# A minibinder for an actinomycete ABM domain-containing protein

The target, an ABM domain-containing protein from Actinomycetota: MIIRVTDTAIDPEDLERCTRMLKDHITPALASLSGSRGIEIHVRVDESHGDLVEVAVVSRWDHRDAMELAVRSDEYTDAMAELRPLFQQAPIVRIFELVD

The starting design, a 90-residue minibinder: SEEERFREEMAQRILEVLEEGKTEEFLEEFREFLEKRKHEDAKEVVNELFREIAEILREVGEYAESPEAVDELEQDLENELFAFEQAAKQ

The predicted pose of the binder on its target:
């Protein structure tokens, strides 16, 4: 199982809007494809990033090919284009393999 | 047109990076391309380029020397486009 984490920072004033856009557009875009095994939105609560709030999208995939297809889809790309104006730092992507 | 030529060249250059790992040479050319477009609407330029990169990687990403090469290139391009957009705000 492959786990993809996209991490960025958001102005607190935009947090509700950001999470709503993630739920309305990113989650369906990633959940609709074969091999998708769950999408979560995380808001960090244990660290001050100055006046910013860290937000992450965590997605789970049967294999890397499914993940790559999803994040290169028109649906995902279009949703990210609407979200990027809210980002206060370049998103950082980390990819993990589940050890079970 | 110049846009069509760059798009074709960008796809070929990305393929070369993914097959051979010549990332720094490509990133220098990419920054020069962005510099030429600094008078345009930065948000529109960034959105256009992310769409183009996604389309290119759908076609050529499997030819990468490793999956990590794709991940590294995508992060490098994300960083470059974010910096371009931030510079336009000044």
């Amino acid at each position: 199982m492959i786990i993809r984490v996209t991490d960025t920072a958001i102005d607190p004033e935009d947090l509700e809007r950001c999470t709503r856009m993630l739920k309305d557009h990113i989650t369906p875009a990633l959940a609709s494809l074969s091999g998708s095994r769950g999408i979560e939105i995380h808001v960090r609560v244990d660290e001050s990033h100055g006046d910013l709030v860290e937000v992450a999208v965590v997605s789970r995939w049967d294999h890397r090919d499914a993940m790559e297809l999803a994040v290169r889809s028109d649906e995902y790309t279009d949703a990210m284009a609407e979200l990027r104006p809210l980002f206060q730092q370049a998103p950082i992507v980390r990819i993990f393999e589940l050890v079970d | 047109s110049e846009e069509e030529r760059f798009r074709e060249e960008m796809a070929q250059r990305i393929l070369e990076v993914l097959e051979e790992g010549k990332t720094e040479e490509f990133l220098e050319e990419f920054r020069e391309f962005l510099e030429k477009r600094k008078h345009e609407d930065a948000k529109e330029v960034v959105n256009e380029l992310f769409r183009e990169i996604a389309e290119i990687l759908r076609e050529v990403g499997e030819y990468a020397e490793s999956p990590e090469a794709v991940d590294e290139l995508e992060q490098d391009l994300e960083n470059e486009l974010f910096a371009f957009e931030q510079a336009a705000k000044q």

The site combines a helical surface of the target, bearing R64, E68, R72, D74, T77, D78, A81, R84 and P85, with a loop from F87 to P91 and the strand that follows. The binder meets it with helices 3 and 4. All structures here are models, and every effect on binding is a prediction drawn from them.

Each candidate carries mutations in the binder and is compared with the parent sequence, the best design up to that point.

Candidate 1. R51→N, applied to the starting design, yields a much looser predicted binder. In the parent, R51 of helix 3 rests against target T77 and forms a salt bridge with target D78. The variant cannot be placed reliably on the target. Asparagine is short and neutral, so it probably lacks both the reach and the charge for this acidic patch.

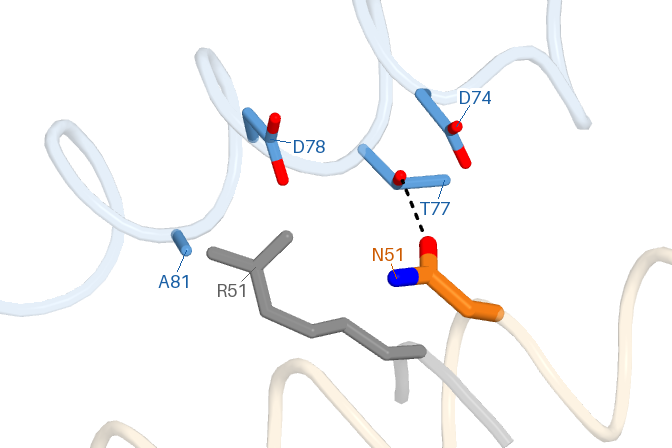
R51→N near target D74, T77, D78 and A81, with the old side chain gray, the new one orange and the target's residues blue. In every panel, a dashed line is a polar contact in that particular model; only those that persist from model to model count as bonds in the text.

Candidate 2. Predicted affinity after R58→Q/D71→W/E78→T stands far below that of the parent sequence. Binder R58 lies against target R72, hydrogen-bonds to its backbone and pairs with target D74. On helix 4, D71 and E78 pair with target R64 and R84, respectively. All the replacements are neutral and cannot sustain these salt bridges, but no dependable complex emerges, and the loss cannot be assigned to one mutation.

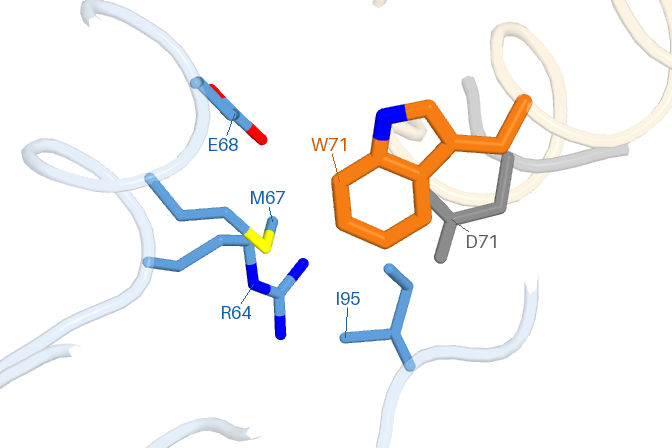
D71→W beside target R64, M67, E68 and I95.

Candidate 3. Under L57→F/D71→E/F82→I, predicted affinity goes down sharply. Binder L57 originally touches target R72, while F82 lies along the target loop from F87 to A90. The mutations preserve charge and hydrophobic character but alter length and shape. Fit may therefore be the problem, although the variant's placement is too uncertain to show where.

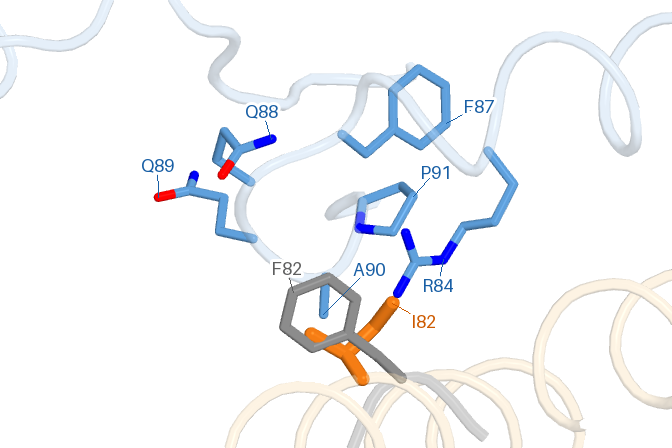
F82→I at the target loop from F87 to P91, with target R84 also drawn.

Candidate 4. Swapping in P67→D/V70→T/D71→R is predicted to leave the binder much weaker. These helix 4 positions face target R64: P67 contacts it and accepts a backbone hydrogen bond, V70 grazes it, and D71 pairs with its charge. Arginine at 71 could turn attraction into repulsion, though that is untested alone and the model settles on no clear binding mode. The starting design remains the parent.

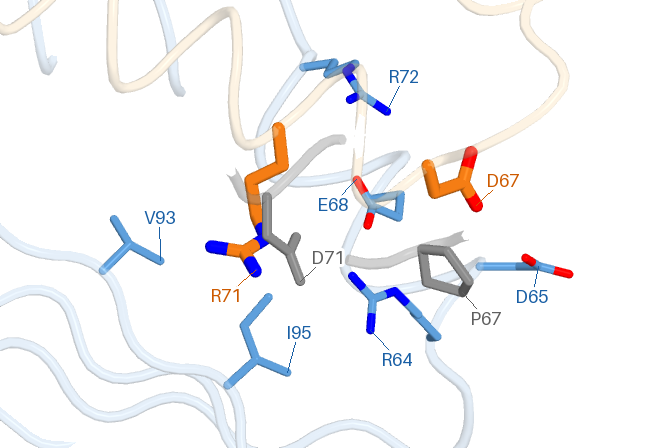
P67→D and D71→R near target R64, D65, E68 and R72.

Candidate 5. Given N47→D/R58→I/E78→Q, the variant is expected to surpass the parent in binding the target. Binder D47 keeps the contact with target A81 and adds a salt bridge to target R84, while binder Q78 gives up its bridge to R84 and makes no lasting contact. Binder I58 still lies against target R72, without arginine's polar interactions.

In effect, the acid serving target R84 moves from helix 4 to helix 3, and a nonpolar group replaces a positive one beside target R72. Either could help, but neither is isolated. Binder K43 also gains a hydrogen bond to the backbone of target A81, while binder E55 and D71 come near like charges, target D74 and E68. All three mutations pass into the new parent.

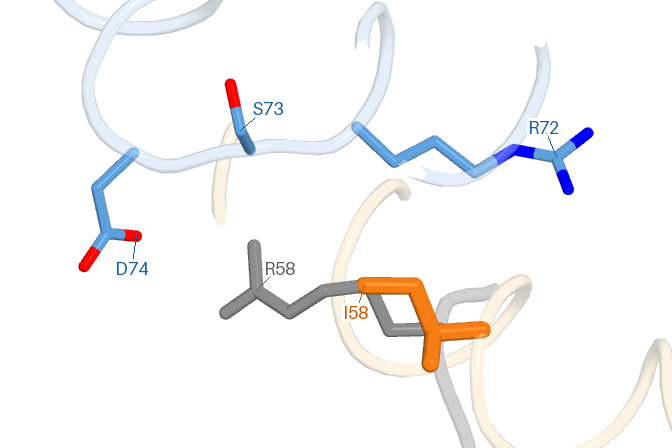
R58→I beside target R72, S73 and D74.

Candidate 6. L57→A, applied to this new parent, yields a far looser binder in the prediction. Alanine still touches target R72, and binder D71 gains a salt bridge to that arginine, although binder D47 loses contact with target A81. These shifts do not readily explain so large a drop. A methyl group may simply cover too little of the arginine's hydrocarbon stem.

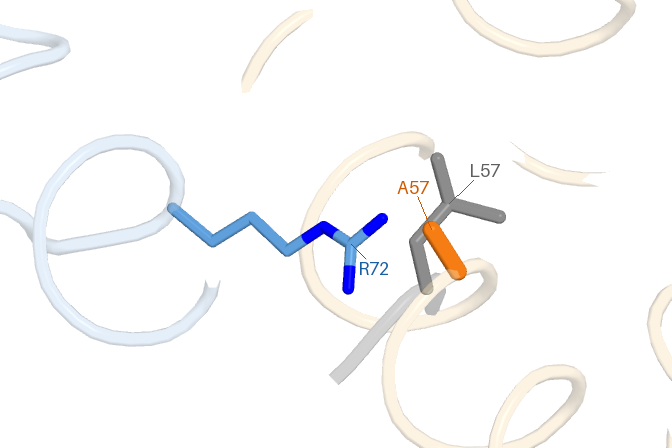
L57→A next to target R72.

Candidate 7. Computed affinity after F50→L/R51→A stands far below that of the parent. Leucine preserves the contact of binder position 50 with target R84, but alanine at 51 abandons salt bridges to target D74 and D78. Binder K43 and D47 lose their contacts with target A81 as K43, V46 and E85 close in on target R84. The missing arginine is the likelier cause, since its replacement alone was costly in candidate 1.

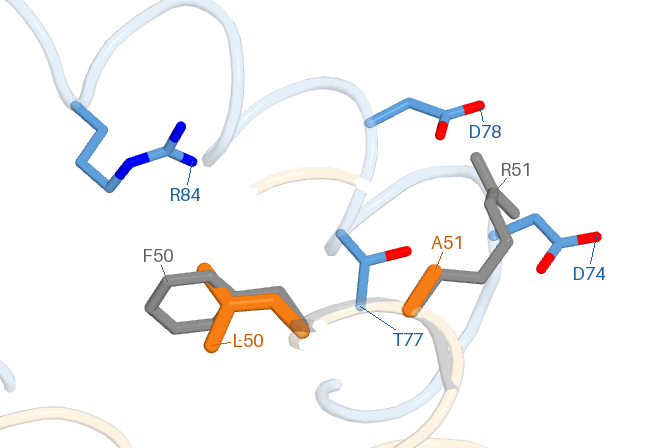
F50→L/R51→A opposite target D74, T77, D78 and R84.

Candidate 8. Under L57→K, modeled affinity falls steeply. The lysine leaves target R72 and forms a salt bridge with target E68, which also brings it near the positive charge of target R64. Binder P67 loses its packing against R64. The new ion pair apparently cannot repay the lost nonpolar contacts and the nearby repulsion.

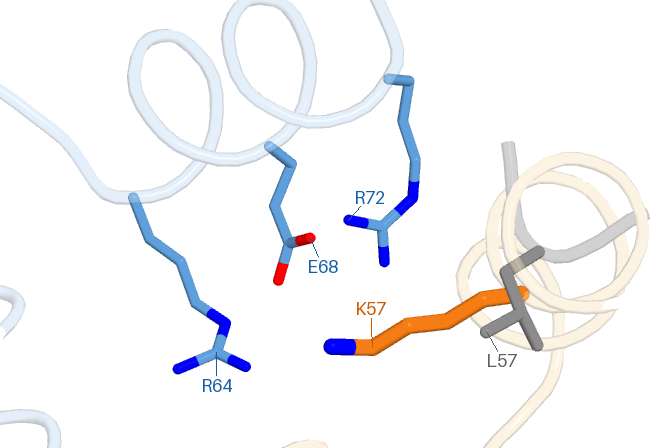
L57→K among target R64, E68 and R72.

Candidate 9. Swapping in A54→R is expected to leave the binder considerably weaker. Binder A54, on helix 3, sits directly against target R72, and the variant finds no convincing position on the target. A long cation probably crowds a spot that suits a methyl group, while also repelling the target's arginine.

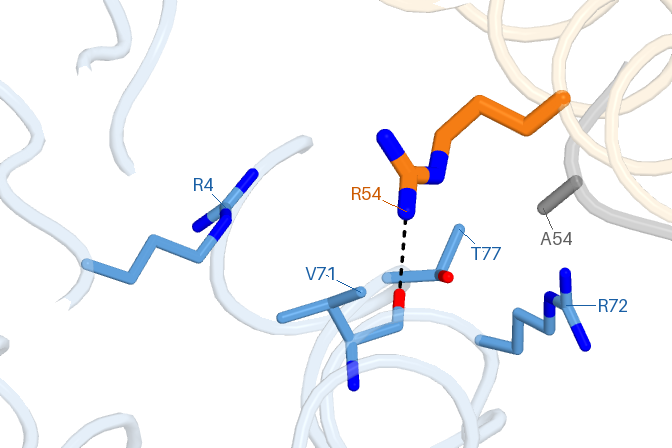
A54→R with target R4, V71, R72 and T77.

Candidate 10. Given L57→E, the variant is expected to fall far short of the parent in binding. Glutamate might seem a natural partner for target R72, yet leucine's contact gives way to a complex that cannot be modeled with confidence. With alanine and lysine also unfavorable, position 57 appears to need nonpolar bulk more than a charge of either sign.

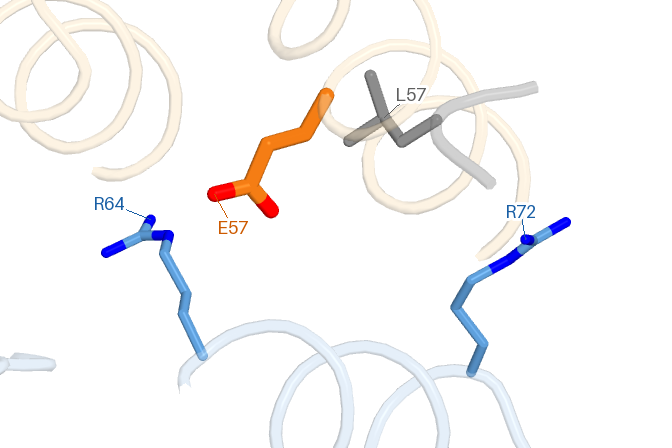
L57→E near target R64 and R72.

Candidate 11. I58→D yields a much looser predicted binder. Isoleucine covers part of target R72, whereas the aspartate variant has no well-defined bound position. Both arginine and isoleucine offer hydrocarbon surface at binder position 58. Aspartate offers little, is poor at stabilizing helices and may be repelled by target D74.

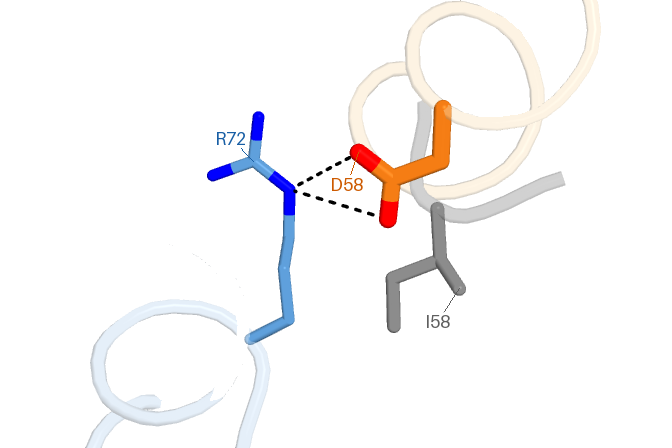
I58→D beside target R72.

Candidate 12. Predicted affinity after V46→A/E85→R stands far below the parent's. Binder V46 on helix 3 and E85 on helix 4 only brush target R84, so their contacts say little about the size of the loss, and the variant's own placement is unreliable. A positive charge near R84 is one plausible cause, and reduced packing at 46 is another.

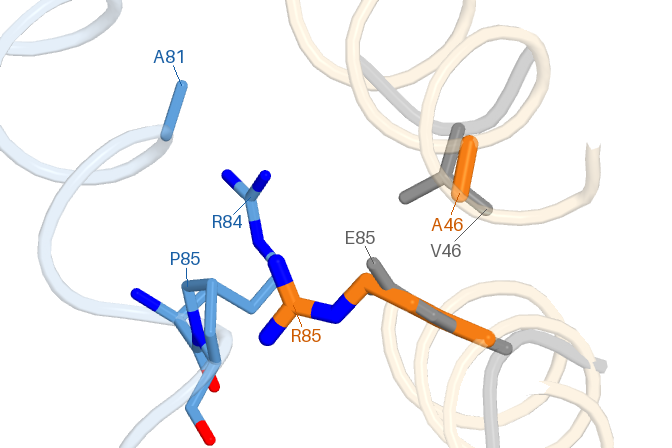
V46→A/E85→R laid onto the parent's pose, near target A81, R84 and P85.

Candidate 13. Under D47→W/A54→M, computed affinity drops heavily. Tryptophan removes the binder acid that pairs with target R84 and touches target A81, while methionine enlarges the small residue against target R72. No trustworthy complex results. Crowding at 54 would agree with candidate 9, but either mutation could be responsible.

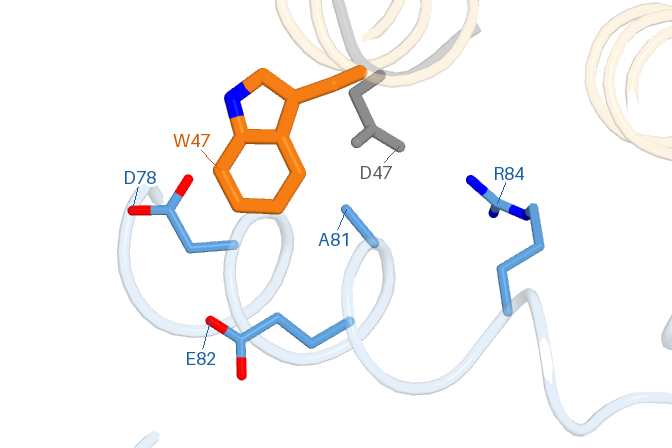
D47→W opposite target D78, A81, E82 and R84.

Candidate 14. Swapping in D47→N/F50→A/E85→D is predicted to leave a far weaker binder. Binder N47 still touches target A81 but offers target R84 a hydrogen bond in place of a salt bridge. Binder A50 only skims target T77 and R84, and the shortened acid at 85 falls out of contact. Binder V46 moves against R84, but the combined loss of charge pairing and bulk there probably outweighs it. Candidate 5 remains the parent.

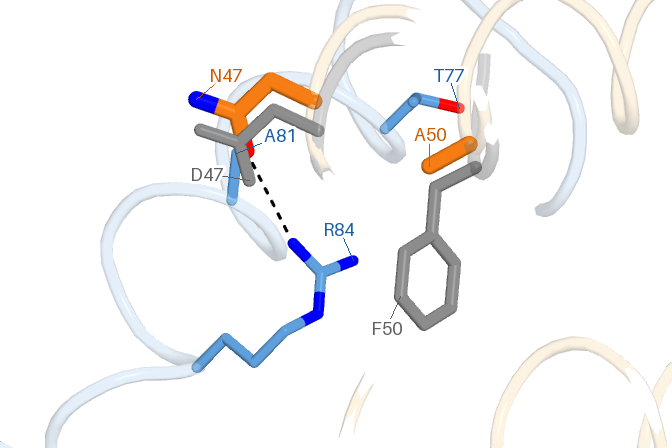
D47→N and F50→A facing target T77, A81 and R84.

Candidate 15. Given E55→R, the variant is expected to bind more tightly than the parent. Binder E55, on helix 3, lies close to the like charge of target D74, and arginine converts that encounter into a salt bridge. Binder D71 also gains a bridge to target R72. This single mutation accounts for the gain, most likely by replacing repulsion with attraction, and it is carried forward.

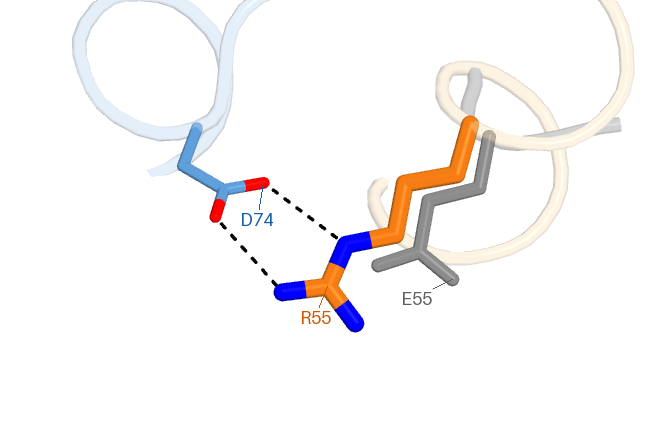
E55→R beside target D74.

Candidate 16. V17→A/F50→M, applied to candidate 15, yields a tighter predicted binder. Position 17, in helix 1, makes no persistent target contact with either residue. Binder M50 touches target T77 and R84 only lightly, where phenylalanine lay against R84. Binder V46 now packs against R84 and binder E85 pairs with it, while binder K43 nears its like charge and the contacts with target A81 are lost. Much the same rearrangement occurs in candidate 7, so the contacts do not explain the gain, and neither mutation can take sole credit. Both are kept.

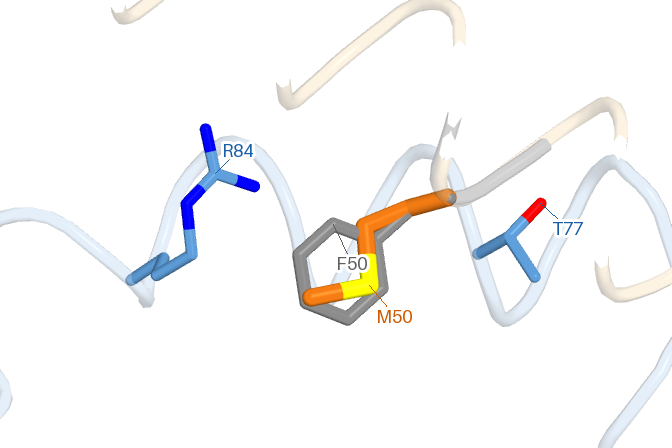
F50→M near target T77 and R84.

Candidate 16 is the best design overall. It carries V17→A/N47→D/F50→M/E55→R/R58→I/E78→Q, has a confidently modeled interface and is predicted to bind far better than the starting design.

The final sequence: SEEERFREEMAQRILEALEEGKTEEFLEEFREFLEKRKHEDAKEVVDELMREIARILIEVGEYAESPEAVDELEQDLQNELFAFEQAAKQ

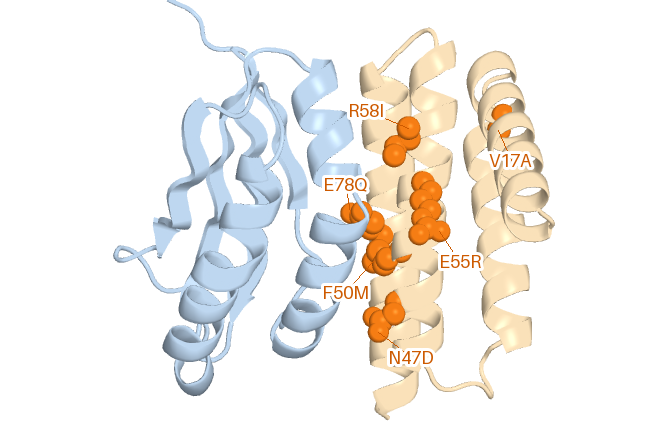
The final complex, with the target pale blue, the binder pale orange and the side chains that differ from the start as orange spheres.

For this target, the predictions favor a binder that both covers and neutralizes exposed arginines. Target R72 takes a small residue at binder position 54, aliphatic bulk at 57 and 58, and the binder acids D71 and E74, with D71 also serving target R64 alongside binder P67. Target R84 takes acids at binder positions 47 and 85 and nonpolar company from V46 and, more lightly, M50. The target's acidic patch calls for arginines, with binder R51 facing D78 and R55 facing D74. Binder F82 covers the target loop, and binder Q75 hydrogen-bonds to the backbone of target P91 and V93, though neither is tested alone.

The predictions argue most directly against replacing R51 with a short neutral residue, putting arginine at 54, shrinking or charging 57, and placing an acid at 55 or 58. A charge suits this surface when it meets its opposite without displacing the nonpolar packing around target R72.